# Substitutions in a nanobody designed against a phage head-tail connector protein

The target was the Head Tail Connector Protein from unclassified Caudoviricetes, possibly a single domain of it.

Target sequence: MTNYTDYDFYKNIYKGDMPETDFNKVIVRASYEVQKNIFNRDIKGYEDEVQMATCSVADILLKVEQLENKKDTILSNNNLKSESVGDYSRTFDTLGIDNVNVEISNQKEKIKEKLRRYLLHTGLLYRGV

Starting nanobody, numbered sequentially along the chain: QVQLQESGGGSVQAGGSLKLSCAASGRTFSTYSIGWFRQAPGQDREFVATIYRLGYIYYADSVKGRFTISRDNAKNTGYLQMNSLKPEDTAVYYCAAIRLGSGRRESSADYWGQGTQVTVSS

All structures and outcomes described here are computed predictions, and none was measured in an experiment.

1. The first trial made R104S in the nanobody's CDR3 loop, where Arg104 had rested against the target's helical Asp8 and formed a salt bridge with it. The modelled interface improved. Ser104 only brushed Asp8 and Asn12 of the target, but the binder's neighboring Arg105 took over the salt bridge and also paired with the target's Asp6. In CDR2, Tyr58 lost touch with the target's Ile13. A small residue at 104 may have let the adjacent arginine serve this acidic patch more fully. The variant became the best design so far.

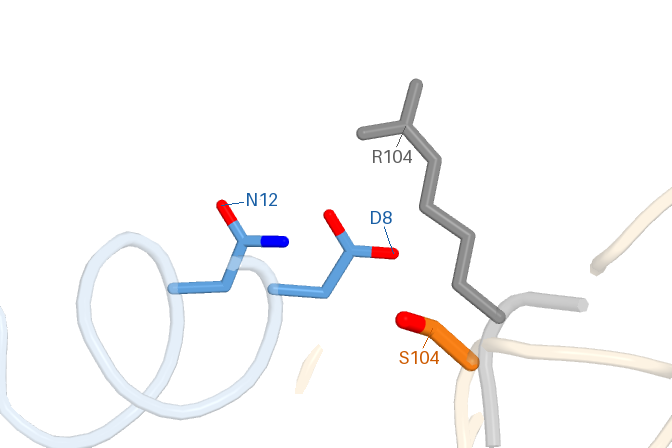
R104S beside target Asp8 and Asn12, with the old side chain in gray, the new one in orange and the target's residues in blue. Throughout, dashed lines are the polar contacts of just the one model drawn; the text follows the consensus of the predictions, so the two can differ.

2. L100F and S104R were tried together in CDR3. Leu100 had lain against the target's Glu47 and Gln51, while Ser104 had grazed Asp8 and Asn12. The pair was predicted to be strongly deleterious, and the binder could no longer be placed on the target with confidence. Restoring Arg104 undid the earlier gain, and a rigid phenyl ring may have fitted poorly in leucine's place, but this trial could not separate their effects.

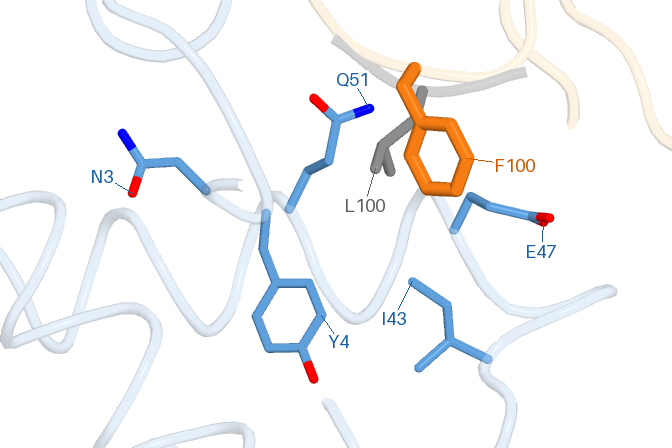
L100F shown with target Asn3, Tyr4, Ile43, Glu47 and Gln51.

3. S102T added a methyl group to CDR3's Ser102, which had made a backbone hydrogen bond to the target's Asp6 and sat against Asp8 and Phe9. This substitution was expected to reduce affinity. Thr102 still touched Asp8 and Phe9, but the bond to Asp6 disappeared, as did Arg105's contacts with that residue. The binder's Ser104 gained a hydrogen bond to Asp8, while its Arg27 came near the target's like-charged Lys44. Threonine branches right next to the backbone, which may have nudged the loop away from Asp6.

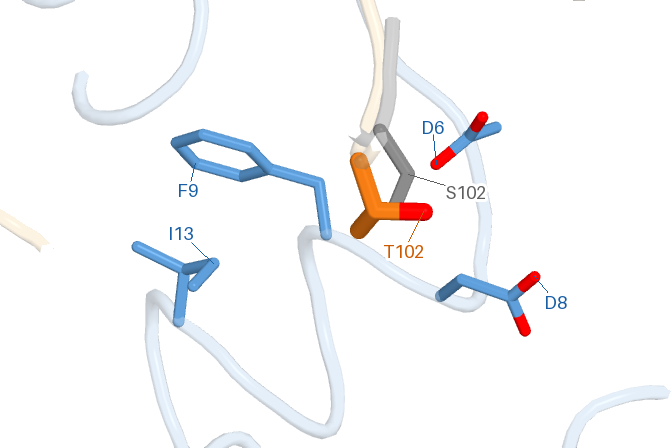
S102T among target Asp6, Asp8, Phe9 and Ile13.

4. The next trial combined L100F with S102T, replacing the leucine that met the target's Glu47 and Gln51 and the serine that met Asp6, Asp8 and Phe9. The modelled interface deteriorated sharply. Phe100 touched Tyr4, Ile43 and Glu47 but not Gln51, and Thr102 kept only Asp8. The binder's Tyr58 regained Ile13, but Gly101 lost its backbone hydrogen bond to Gln51, Arg99 its salt bridge to Asp42, and Thr31 its contact with Gly45. Since S102T alone had cost less, the phenylalanine probably added to the damage by displacing the surrounding loop.

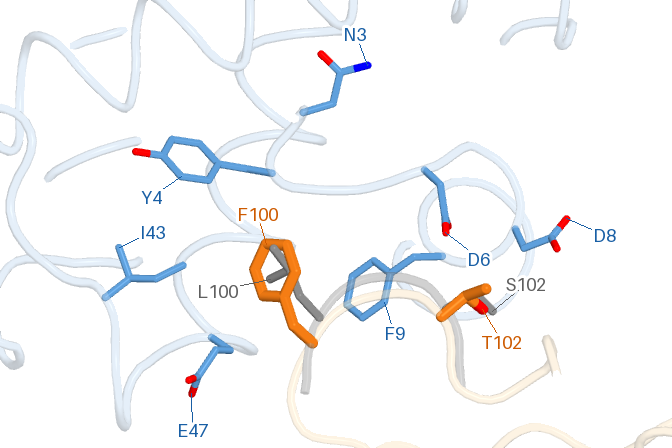
L100F and S102T with target Asn3, Tyr4, Asp6, Asp8, Phe9, Ile43 and Glu47.

5. S102L put a larger, nonpolar side chain in place of Ser102, which had bonded through its backbone to the target's Asp6 and touched Asp8 and Phe9. The substitution was predicted to be beneficial. Leu102 preserved those contacts and extended to Ile13. The binder's Ser104 gained a hydrogen bond to Asp8, and Arg105 exchanged Asp6 for a salt bridge with Glu20, though Tyr58 lost a hydrogen bond to Asn12. Leucine branches farther from the backbone than threonine, so it could plausibly reach the hydrophobic Phe9 and Ile13 without straining the loop. This design, carrying Ser104 and Leu102, became the best so far.

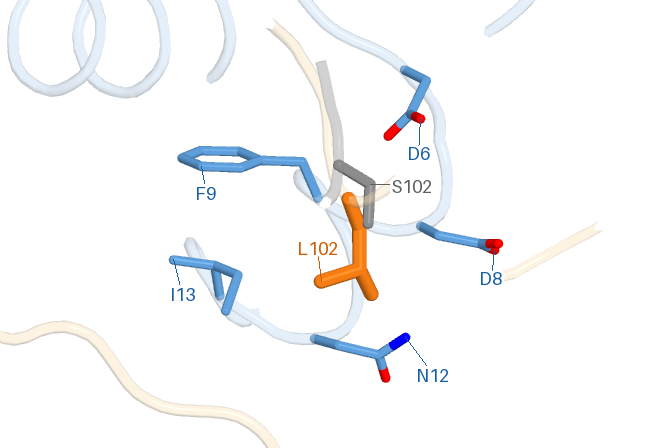
S102L next to target Asp6, Asp8, Phe9, Asn12 and Ile13.

6. Farther along CDR3, S108N changed a serine that had no persistent contact with the target. A large drop in affinity was predicted. Asn108 made only glancing contact with the target's Asp6, while Leu102 came away from Phe9, Ser104 lost its hydrogen bond to Asp8, and Arg105 parted from Glu20. In this design, the asparagine seemed to unsettle the rest of the loop without securing a firm contact of its own.

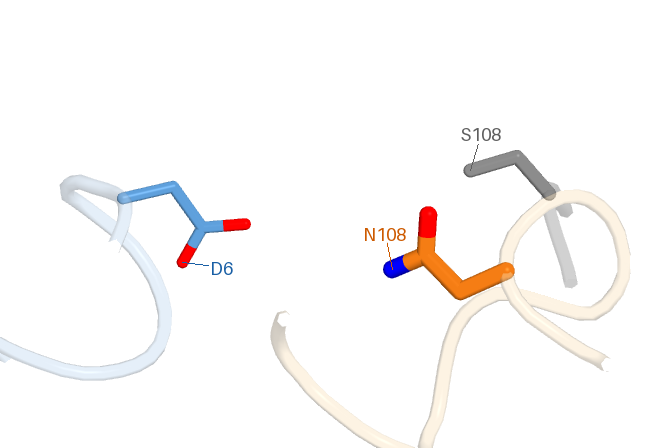
S108N near target Asp6.

7. In CDR2, Y58N replaced the tyrosine that had leaned on the target's helical Asn12. The modelled interface deteriorated badly, leaving no trustworthy binding arrangement. Asparagine can form hydrogen bonds, but it lacks tyrosine's reach and broad ring, either of which may have been needed to cover this part of the helix.

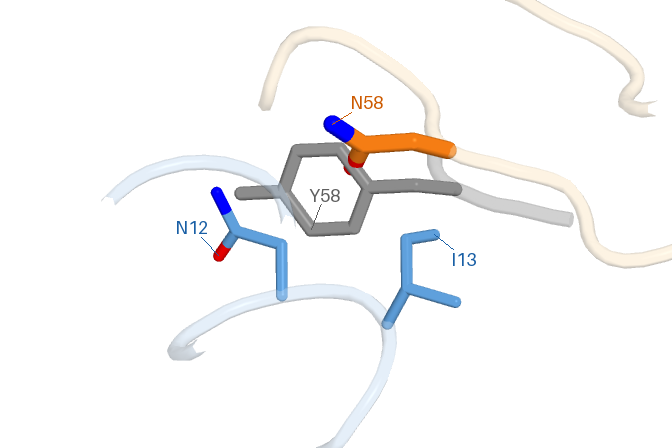
Y58N with target Asn12 and Ile13.

8. Y58T offered a short, branched side chain in place of the same Tyr58, the binder's contact with the target's Asn12. It too was predicted to be highly deleterious, and the complex remained uncertain. Keeping a hydroxyl group was apparently not enough. Together, the two substitutions suggested that the large aromatic side chain mattered more than its modest contact implied, perhaps by also supporting nearby binder residues.

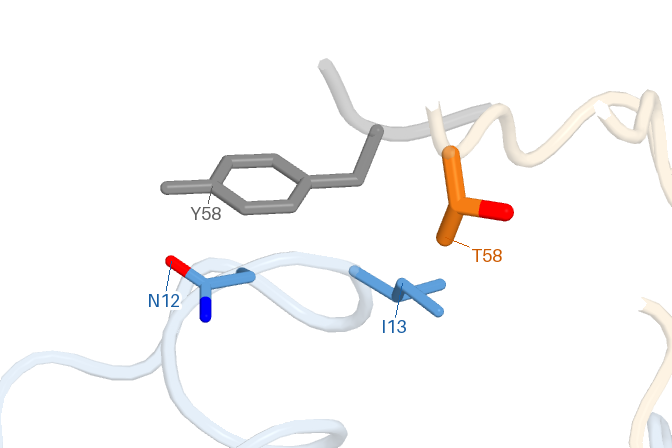
Y58T with target Asn12 and Ile13.

9. R53A in CDR2 was paired with R99W in CDR3. Arg53 had formed a salt bridge with the target's Glu49, a hydrogen bond to the backbone of Gly45 and a backbone hydrogen bond to Asp48. Arg99 had made salt bridges with Asp42 and Glu47. The pair was expected to reduce affinity greatly, and no reliable placement emerged. Removing positive charge opposite such an acidic surface was a likely cause, although the loss could not be assigned to either substitution alone.

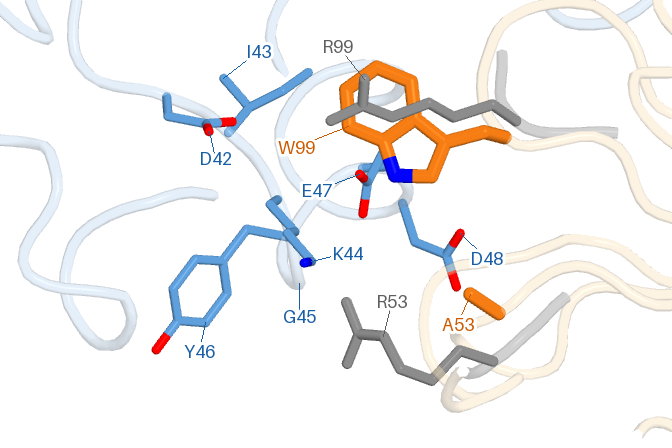
R99W and R53A laid onto the earlier design's pose, with the target stretch from Asp42 to Asp48.

10. S104G removed the side chain of Ser104, which in the best design so far had a hydrogen bond to the target's Asp8. The modelled interface deteriorated. Gly104 scarcely reached Asp8, and the binder's Leu102 slipped off Phe9. Serine had now outperformed both arginine and glycine here, possibly because it left room for Arg105 while offering a hydroxyl and less backbone flexibility than glycine.

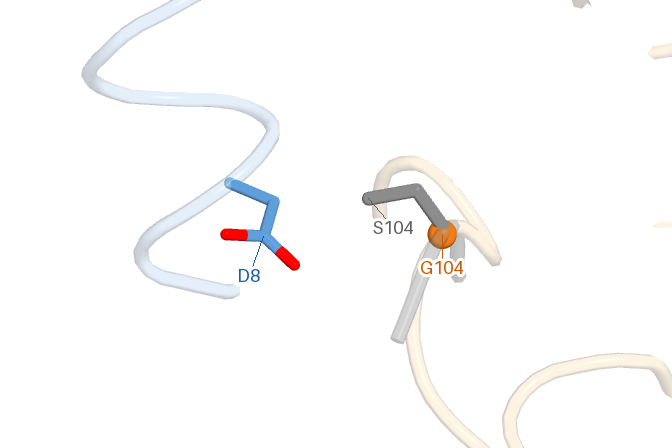
S104G beside target Asp8.

11. R53H was tested alone, changing the CDR2 arginine that engaged the target's Gly45, Asp48 and Glu49. The prediction was strongly deleterious. His53 retained only a faint contact with Asp48. Histidine is shorter than arginine and mostly uncharged at neutral pH, so it was probably unable to bridge the backbone of Gly45 and the carboxylate of Glu49.

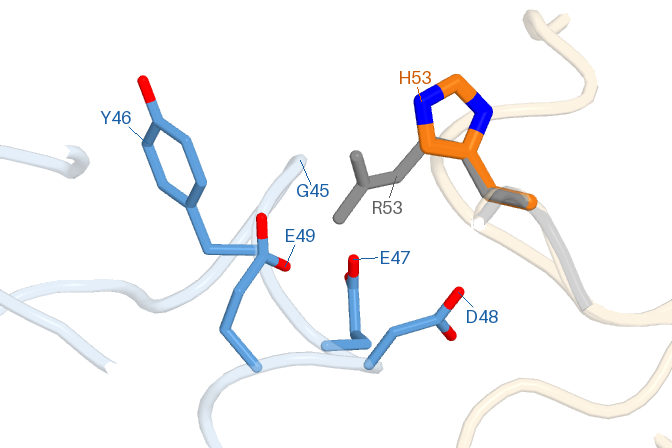
R53H with target Gly45, Tyr46, Glu47, Asp48 and Glu49.

12. L102S and S108N were introduced together. Leu102 had bonded through its backbone to the target's Asp6 and touched Asp8, Phe9 and Ile13, whereas Ser108 had no lasting partner. This combination was expected to enhance affinity. Ser102 kept all of those contacts except Ile13, and Asn108 formed a hydrogen bond to Asp6. The binder's Arg105 returned to Asp6 and left Glu20, Tyr58 recovered its hydrogen bond to Asn12, and Ser104 lost its bond to Asp8. The variant differed from that of trial 6 only at position 102, so the value of Asn108 depended on that residue. Serine there probably allowed a loop shape that brought the amide within reach of Asp6. The best design so far now carried Ser102, Ser104 and Asn108.

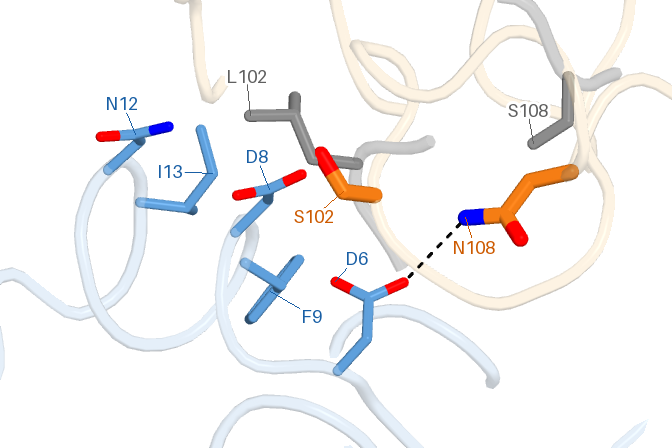
L102S and S108N with target Asp6, Asp8, Phe9, Asn12 and Ile13.

13. E106P was combined with N108S in CDR3. Glu106 had made no sustained contact with the target, and Asn108 had held the hydrogen bond to Asp6. The modelled interface deteriorated markedly. Neither new residue engaged the target, and the binder's Leu100 and Arg105 lost their packing against Tyr4 and Asp6, respectively. Losing the amide probably contributed, and proline may have constrained the loop unfavorably, but their shares were unresolved.

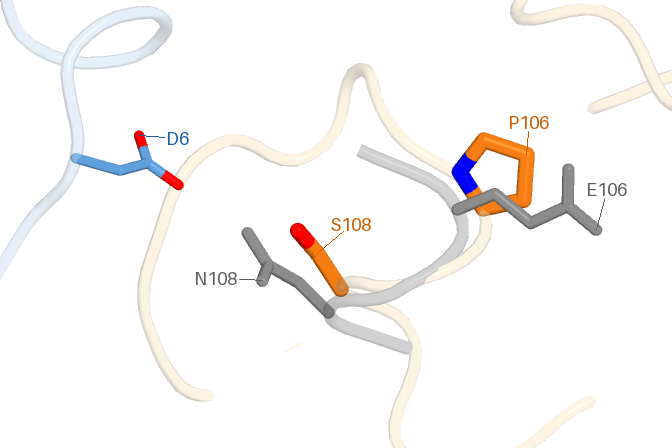
N108S and E106P shown with target Asp6.

14. T28I in CDR1 accompanied G101D in CDR3. Thr28 had only skimmed the target's Lys44, while Gly101 had made a backbone hydrogen bond to Gln51. Affinity was predicted to fall steeply, with no dependable model of the complex. An aspartate at 101 would add bulk and negative charge where the backbone approached an acidic target closely. That was a plausible explanation, but an effect of Ile28 could not be excluded.

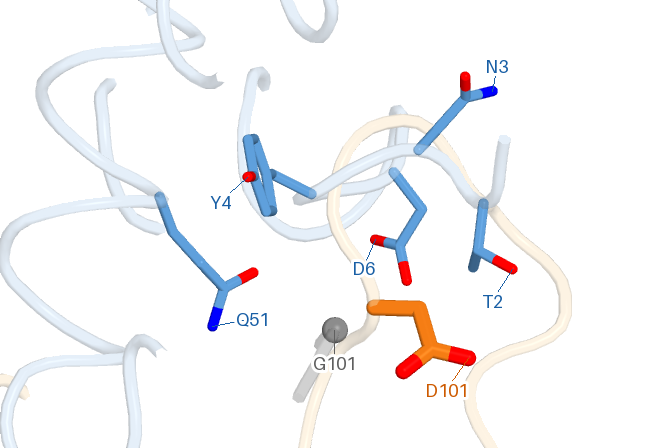
G101D laid onto the earlier design's pose, with target Thr2, Asn3, Tyr4, Asp6 and Gln51.

15. Y52E in CDR2 and L100T in CDR3 were made together. Tyr52 had covered the target's Phe9, Ile13 and Asp48, and Leu100 had nestled against Tyr4, Glu47 and Gln51. The pair was predicted to be severely deleterious, and the binder's position became uncertain. Glutamate would bring a charge against hydrophobic residues and near the like-charged Asp48, while threonine would fill less space than leucine. Either or both could have been responsible.

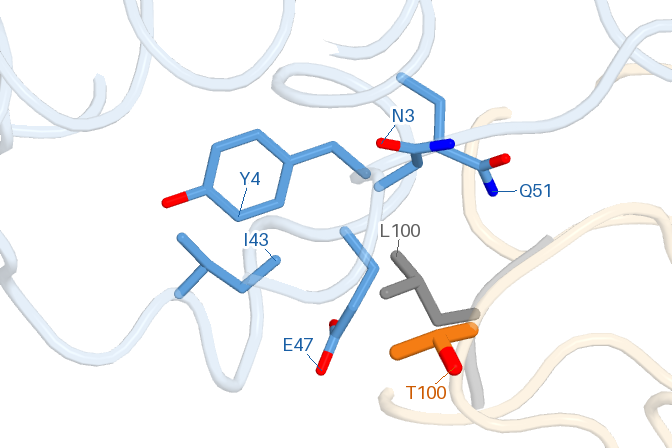
L100T laid onto the earlier design's pose, with target Asn3, Tyr4, Ile43, Glu47 and Gln51.

16. R53H was tried again, now alongside Ser102 and Asn108, where Arg53 still engaged the target's Gly45, Asp48 and Glu49. The substitution was expected to reduce affinity, though less severely than in trial 11. His53 kept the backbone hydrogen bond to Asp48 but lost Gly45 and the salt bridge to Glu49. This again suggested that arginine's length and charge suited the site, and the design from trial 12 was retained.

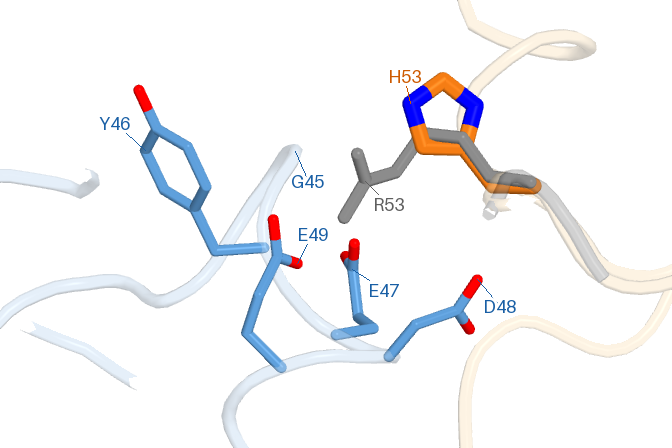
R53H alongside target residues Gly45 to Glu49.

The best design overall was that of trial 12. It differed from the start only by R104S and S108N, and its modelled interface was greatly improved and confidently predicted.

Final nanobody sequence: QVQLQESGGGSVQAGGSLKLSCAASGRTFSTYSIGWFRQAPGQDREFVATIYRLGYIYYADSVKGRFTISRDNAKNTGYLQMNSLKPEDTAVYYCAAIRLGSGSRESNADYWGQGTQVTVSS

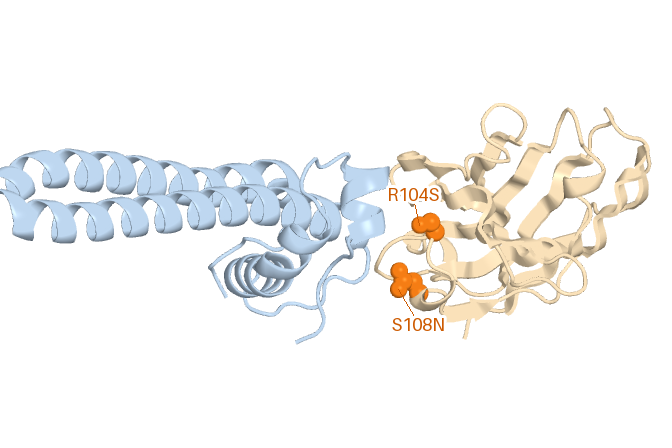
The whole final complex, with the target in pale blue, the binder in pale orange and the side chains that differ from the start as orange spheres.

For this target, the predictions favored a binder that matched acidic patches with arginines and covered the helical surface with aromatic and nonpolar side chains. Binder Arg53 faced the target's Glu49, Arg99 faced Asp42 and Glu47, and Arg105 faced Asp6 and Asp8. Tyr52 and Tyr56 covered the region around the target's Phe9, Ile13 and Met52, Tyr58 met Asn12, and Leu54 lay against Asp48 and Glu49. Of these binder residues, only Arg53 and Tyr58 were tested individually, and both were preferred to shorter replacements.

In CDR3, the models favored leucine at 100 and glycine at 101 against the target's Gln51, a small polar serine at 104, and serine at 102 paired with asparagine at 108 to hold Asp6. Leucine at 102 was useful with Ser108, but not with Asn108. The predictions argued against threonine at 102, arginine or glycine at 104, and probably phenylalanine at 100. More tentatively, since these were tried only in pairs, they also discouraged acidic residues at 52 or 101, loss of the charge at 99, threonine at 100 and proline at 106.